# Mutating a minibinder against a Streptomyces DUF4232 protein

The target is a DUF4232 domain-containing protein from Streptomyces.

Target sequence: MNARPGVSQGAAGSVYQVIDFTNISQTTCTLYGYPGVSLVGGSPLHQIGPAATRNTTAPRALVTLAPGATGNALLRITDAGNYPTTQCHPTAAQYLQVYPPGQTTPIYVAYNSKACAGTVGLLSVTAVRPGSGAM

Starting binder: SKKEKKELLKLMEEAYKKGFFKSLAGDDAMDFFVIFSSLKNGGPKAEIDPKYFRKAKRKFKKKYKEYLKKKAAQ

Here is the predicted structure of the unmutated complex.
């Protein structure tokens, strides 16, 4: 399974970033549920702030991926600048750490940003859906 | 229905070109982006929960119409 950034779109106070998951194996696989997503940075790499919360307004669906097929999830990334620095503790991050649904091996997606090191959560993610997230 | 999905996709593509999606916030933005990406990918055959689709379609049409009225008044 590979993960790549798809289309992104800015909105008021947030960026909406598609994450595309491609089945790079030679066997059909399935995805069901929510990917794990965190911002990571530093040396050695470590998680900065809370992992993504689940946006449950869109229903979960079973996604069946033939070899080479793609599913996607939509990630909302709230701008760290929306919070006072005493609450956010802005900290540079260099990657999104992404776990496909039900998987324990992360994929690292290059993504430079300012994350919040404290308890402020910036991330919300949908369940995986069929197809690429073209927009 | 497949007809409804085709019609909504056309409308959402128009709204995207006009900057409507850049004006969105909150959970409505998530729902509209979810539906738009699903329709772009699957067209009339996109698999979307019927209740979710119907609610999102109604809300999208209402907010987009309001957006167009606001733009026209400027």
């Amino acid at each position: 399974m590979n993960a790549r950034p798809g289309v992104s779109q800015g909105a008021a106070g947030s960026v909406y970033q598609v994450i595309d998951f491609t089945n790079i194996s030679q066997t059909t696989c399935t995805l069901y549920g929510y990917p794990g997503v965190s911002l990571v940075g530093g040396s050695p790499l470590h998680q900065i702030g809370p992992a993504a919360t689940r946006n449950t307004t869109a229903p979960r669906a079973l996604v069946t991926l033939a070899p080479g097929a793609t599913g996607n999830a939509l990630l909302r990334i709230t701008d760290a600048g929306n919070y006072p620095t005493t609450q956010c503790h802005p900290t540079a991050a260099q990657y999104l750490q992404v776990y496909p649904p039900g998987q324990t091996t992360p994929i690292y997606v290059a993504y430079n940003s300012k994350a919040c090191a404290g308890t402020v959560g910036l991330l919300s993610v949908t369940a995986v859906r069929p197809g690429s997230g073209a927009m | 229905s497949k007809k409804e999905k085709k019609e909504l996709l056309k409308l959402m593509e128009e709204a995207y070109k006009k900057g409507f999606f850049k004006s969105l916030a909150g959970d409505d933005a998530m729902d509209f982006f979810v539906i738009f990406s699903s329709l772009k990918n699957g067209g009339p055959k996109a698999e979307i929960d019927p209740k979710y689709f119907r609610k999102a379609k109604r809300k999208f049409k209402k907010k987009y119409k309001e957006y167009l009225k606001k733009k026209a008044a400027q």

All structures and outcomes here are computed predictions about the interface, not measurements.

## Round 1: F36Y

Each round is compared with the reference, the best design so far. Initially that is the starting binder, which the model cannot place reliably, so its contacts are unknown. F36Y adds a hydroxyl in the binder's helix 2. Would it hurt the predicted grip on the target?

Result: No, it should hold steady, and the reference stays.

Y36 rests against target M135, apparently to little benefit.

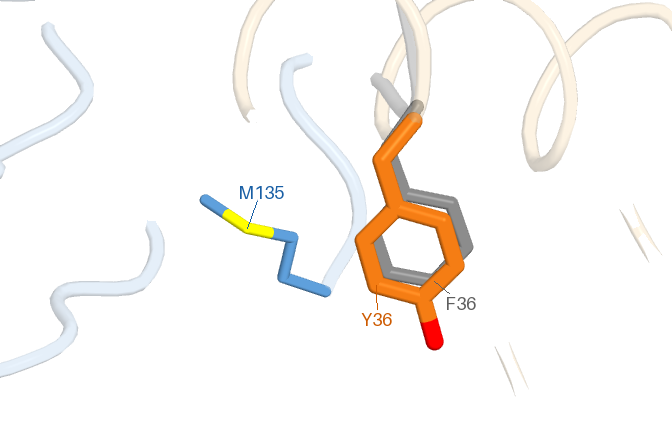
F36Y near target M135, with the old side chain gray, the new one orange and target residues blue. Dashes in these pictures mark polar contacts in a single prediction; the text follows the consensus of the predictions, so the two can differ.

## Round 2: K40F

This swaps a charged helix 2 residue for an aromatic one. Which is predicted to bind more tightly, variant or reference?

Result: The reference.

Neither has a dependable placement, so contacts cannot explain why.

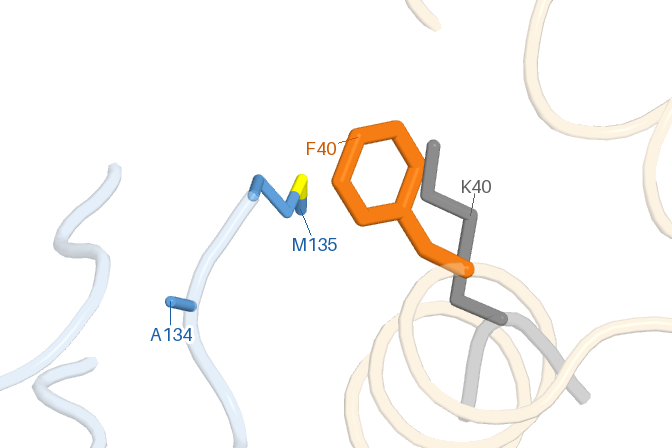
K40F with target A134 and M135.

## Round 3: K22H, L24F and F36I

Two binder loop residues gain rings, while helix 2 loses one. Does this tighten or loosen the modelled complex?

Result: It loosens it.

The binder's position remains uncertain, and no single mutation can be blamed.

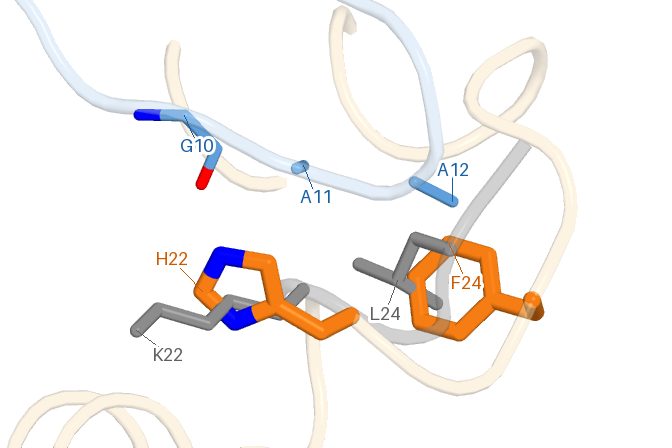
K22H and L24F near target G10, A11 and A12, with the old binder laid onto the new pose.

## Round 4: D27E

This lengthens an acidic side chain in helix 2. What is the predicted effect on binding?

Result: Neutral.

The extra reach does not settle the binder, and the reference stays.

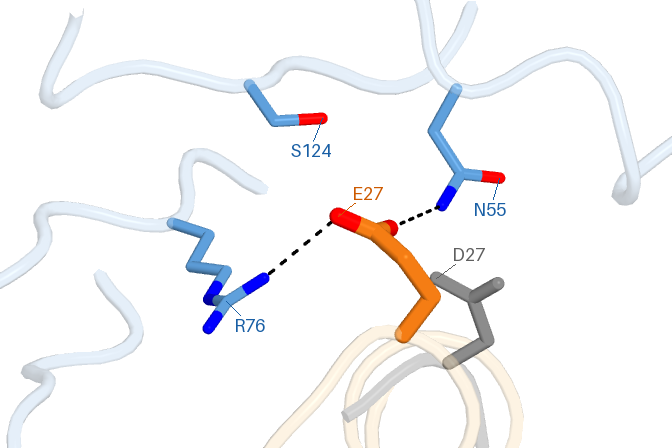
D27E with target N55, R76 and S124.

## Round 5: K22L

The binder's loop lysine becomes hydrophobic. Is this variant expected to bind less well than the reference?

Result: Yes, less well.

There is still no reliable geometry to suggest a cause.

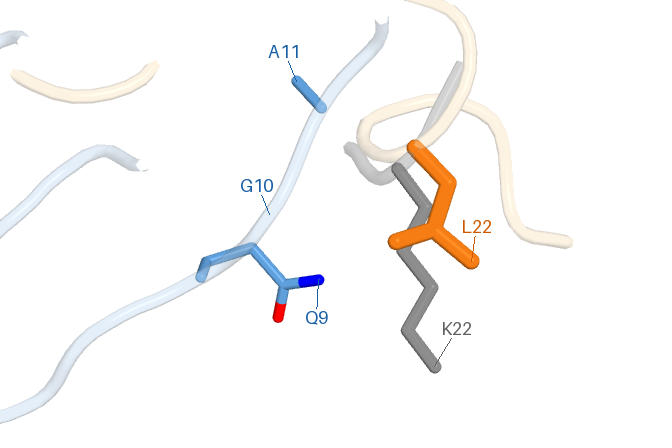
K22L with target Q9, G10 and A11.

## Round 6: F36M

A flexible side chain replaces the helix 2 ring. Would predicted binding suffer?

Result: No, it would hold steady.

M36 makes no consistent contact with the target, and the reference stays.

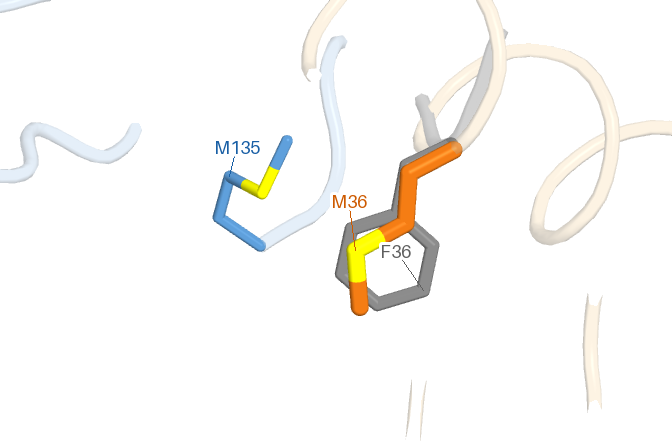
F36M with target M135.

## Round 7: F33Y

Another helix 2 phenylalanine gains a hydroxyl. Would this hurt the modelled grip?

Result: Yes, it would weaken it.

Burying a hydroxyl can be costly, but with the placement unresolved, that is only a guess.

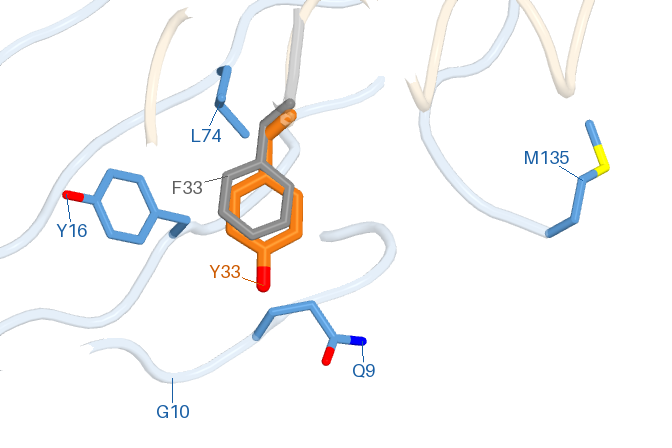
F33Y with target Q9, G10, Y16, L74 and M135.

## Round 8: S37W

A small polar residue in helix 2 becomes a large aromatic one. Which is predicted to bind more tightly, variant or reference?

Result: The variant, which becomes the reference.

W37 lies against target L74 and M135. Its broad ring probably covers hydrophobic surface that serine could not, giving the binder an anchor.

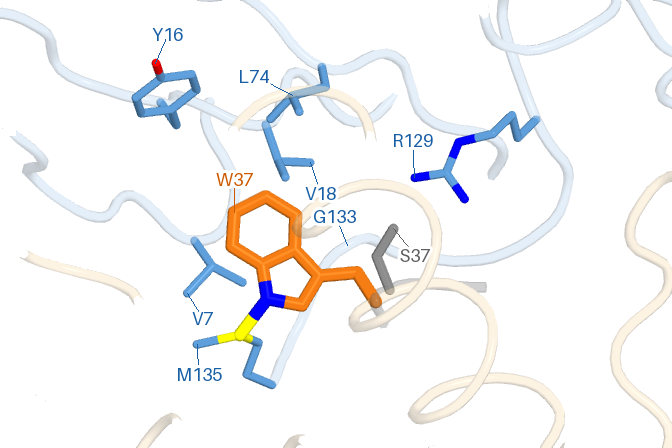
S37W with target V7, Y16, V18, L74, R129, G133 and M135.

## Round 9: F36Y

The same mutation as in round 1 is now made beside W37, where binder F36 touches target M135. Does it tighten or loosen the modelled complex?

Result: It tightens it, and Y36 is carried forward.

Y36 itself has no lasting target contact, but binder V34 now meets target L74, and W37 reaches target V7 and S8. The benefit may be indirect, through how the helix sits. A mutation that was neutral in one background can help in another.

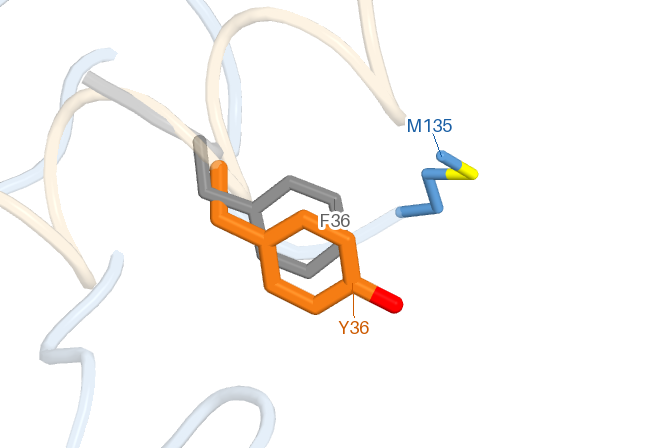
F36Y with target M135.

## Round 10: K22A, L24Y and E47D

All three lie in binder loops. K22 and L24 form backbone-to-backbone hydrogen bonds with target A12, while E47 grazes target P130. What is the predicted effect?

Result: Negative, and strongly so.

The binder no longer docks reliably. New side chains might disturb the loop shape behind those backbone bonds, though the mutations cannot be separated.

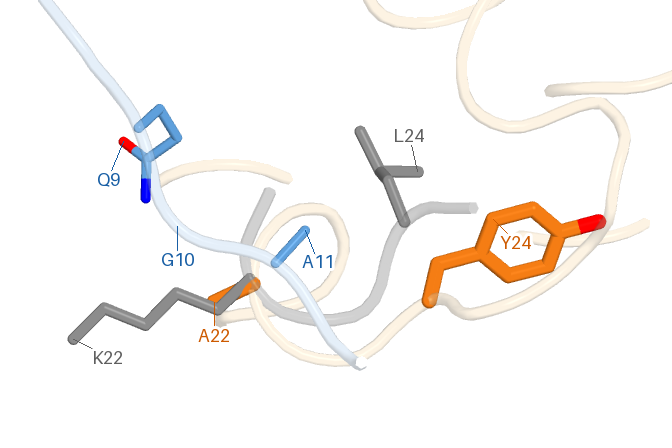
K22A and L24Y with target Q9, G10 and A11.

## Round 11: D31K

This reverses the charge of binder D31, a helix 2 residue hydrogen-bonded to target T57. Is the variant expected to bind less well?

Result: Yes, less well.

K31 only brushes T57. Binder D27 gains contact with T57, while binder K40 loses target M135. Giving up the hydrogen bond is a plausible cost in this arrangement.

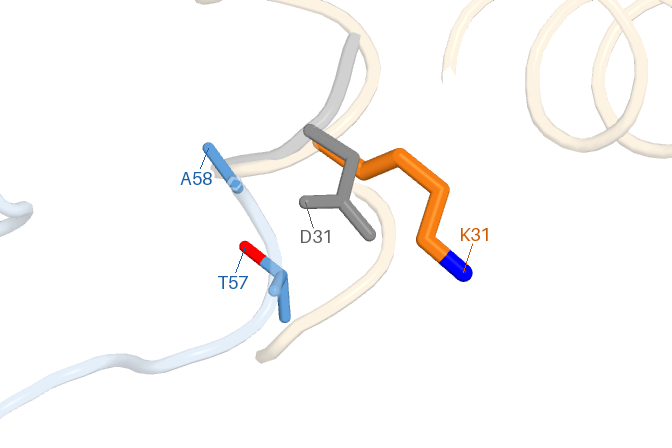
D31K with target T57 and A58.

## Round 12: S38M

Binder S38, in helix 2, hydrogen-bonds to target R129, which methionine is poorly suited to do. Would predicted binding suffer?

Result: No, it would improve, and M38 is kept.

The binder shifts, setting M38 against target T57 and A58. Binder M30 gains a backbone hydrogen bond to target Y16, and binder F33 meets target A11 and M135. Binder M30 and V34 leave target L74, and the bond from D31 to T57 disappears. The new nonpolar contacts and altered fit seem to outweigh these losses.

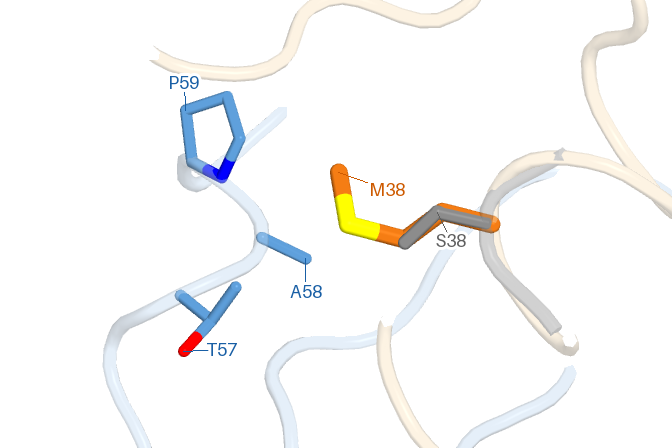
S38M near target T57, A58 and P59, with the old binder laid onto the new pose.

## Round 13: K22F, F33W and W37Q

In the binder's loop, K22 touches target Q9 and keeps its backbone bond to A12. In helix 2, F33 sits against target Q9, A11, Y16 and M135. Binder W37 hydrogen-bonds to target N72 and lies against it, A73, L74, T126 and R129. Would these mutations hurt the modelled grip?

Result: Yes, severely.

No trustworthy placement remains. Losing the W37 ring is a natural suspect, but either accompanying mutation could contribute.

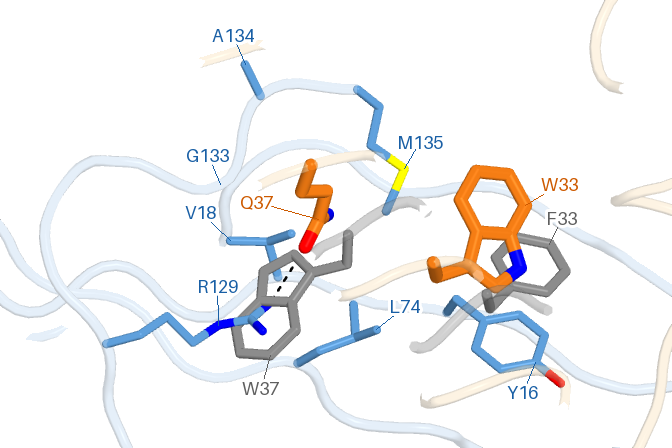
W37Q and F33W with target Y16, V18, L74, R129, G133, A134 and M135.

## Round 14: F21L

Binder F21, a loop residue, makes only glancing contact with target G10 and A11. With leucine there, which is predicted to bind more tightly, variant or reference?

Result: The reference, by a wide margin.

L21 still skims A11. Binder K22 and F33 lose target Q9, while binder G26, D31 and W37 gain contacts with target R76, T57 and M135, respectively. These exchanges do not explain so large a drop. Perhaps F21 supports the loop from within.

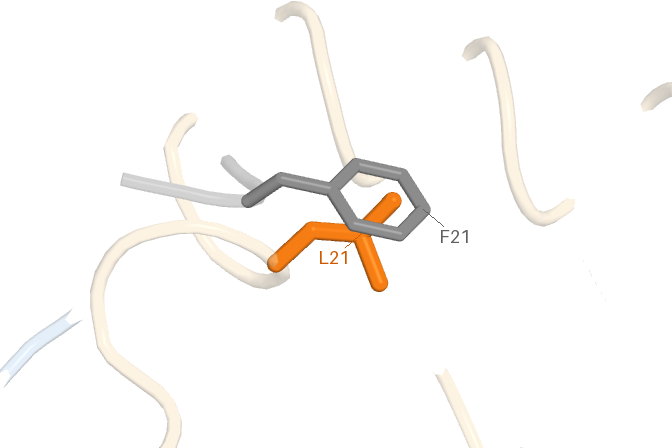
F21L, with no target residue close enough to be drawn.

## Round 15: D27E, D31K and Y52V

In binder helix 2, D27 just reaches target R76, and D31 now lacks a steady partner. Y52, in helix 3, leans on target T57. Do these mutations tighten or loosen the modelled complex?

Result: They tighten it, and all three are carried forward.

E27 forms a salt bridge with R76, plausibly thanks to its longer reach. K31 and V52 touch T57 only lightly, and binder I35 takes up contact with T57 as M38 gives it up.

Unlike in round 11, D31 has no hydrogen bond to lose, which may make lysine acceptable. The salt bridge is an attractive explanation, but D27E alone was neutral in the starting binder, and credit here belongs to the combination.

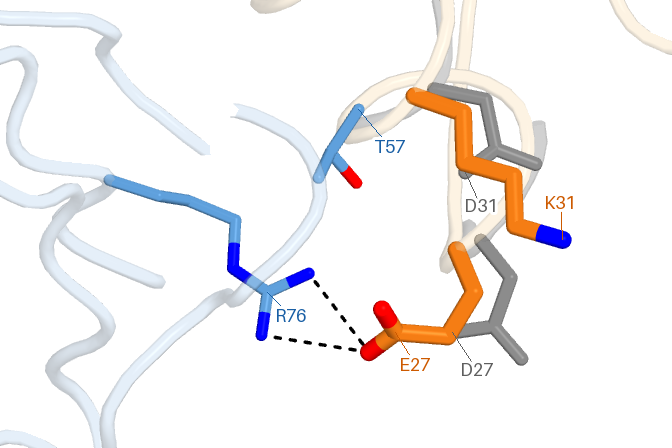
D27E and D31K with target T57 and R76.

## Round 16: F33L

Binder F33 still nestles against target Q9, A11, Y16 and M135. Leucine is also hydrophobic, but smaller. What is the predicted effect?

Result: Negative, by a large margin.

The model can no longer place the binder with confidence. Since tyrosine also fared worse in the starting binder, this site probably favors a flat, wholly nonpolar ring.

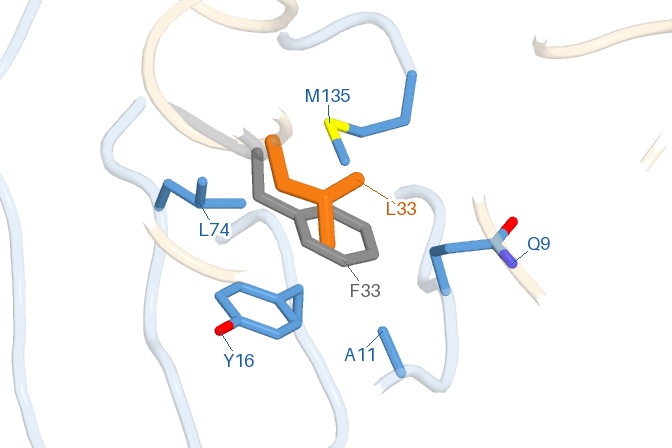
F33L with target Q9, A11, Y16, L74 and M135.

## Round 17: E47P

Binder E47 sits in a loop, at the fringe of target P59 and R129. With proline there, is the variant expected to bind less well?

Result: No, about as well, so the reference stays.

P47 fits more closely against both residues, but closer contact at this edge seems to add little.

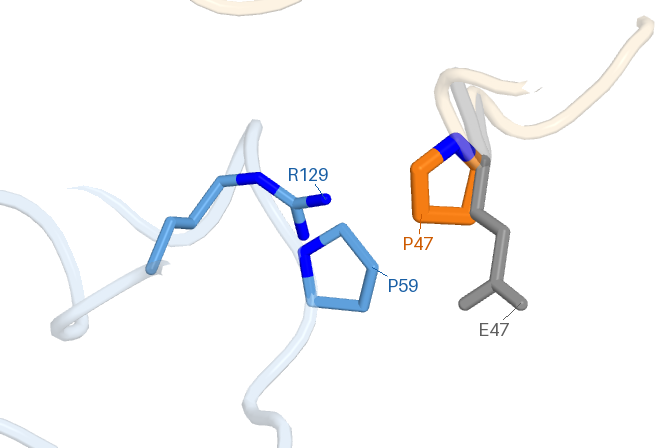
E47P with target P59 and R129.

## What this target wants

The best design comes from round 15 and carries D27E, D31K, F36Y, S37W, S38M and Y52V. Its interface is confidently modelled, and it is predicted to bind far better than the start.

Final binder: SKKEKKELLKLMEEAYKKGFFKSLAGEDAMKFFVIYWMLKNGGPKAEIDPKVFRKAKRKFKKKYKEYLKKKAAQ

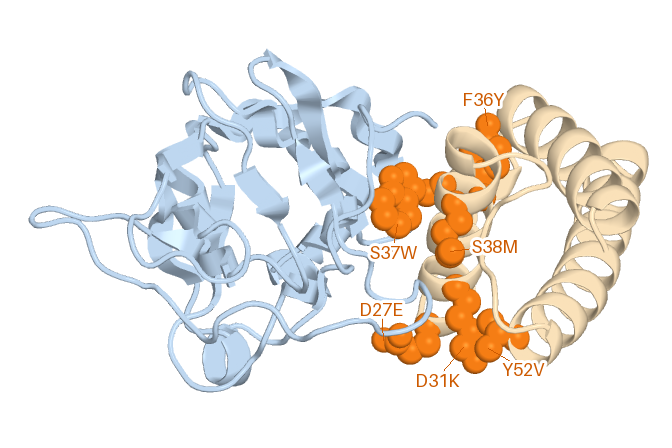
The whole final complex, with the target pale blue, the binder pale orange and side chains that differ from the start as orange spheres.

The predictions favor a largely hydrophobic face on binder helix 2, laid across the target's strands and neighboring loops. Its center is tryptophan at 37, covering target L74 and hydrogen-bonding to N72, and phenylalanine at 33, between target Q9, A11, Y16 and M135. Nonpolar binder residues extend this face: M30 by target Y16, V34 and I35 by T57, and M38 by A58.

Around that core, the favored design pairs binder E27 with target R76. Binder Y36, K40 and N41 meet the target's end at A134 and M135, and binder Y16 hydrogen-bonds to target Q9. The backbone of binder K22 and L24 bonds to target A12.

The predictions argue against replacing binder F33, shrinking F21, or combining substitutions that disturb W37 or the loop at 22 and 24. Position 47 looks more forgiving, while the best choices at 31 and 36 appear to depend on the rest of the binder.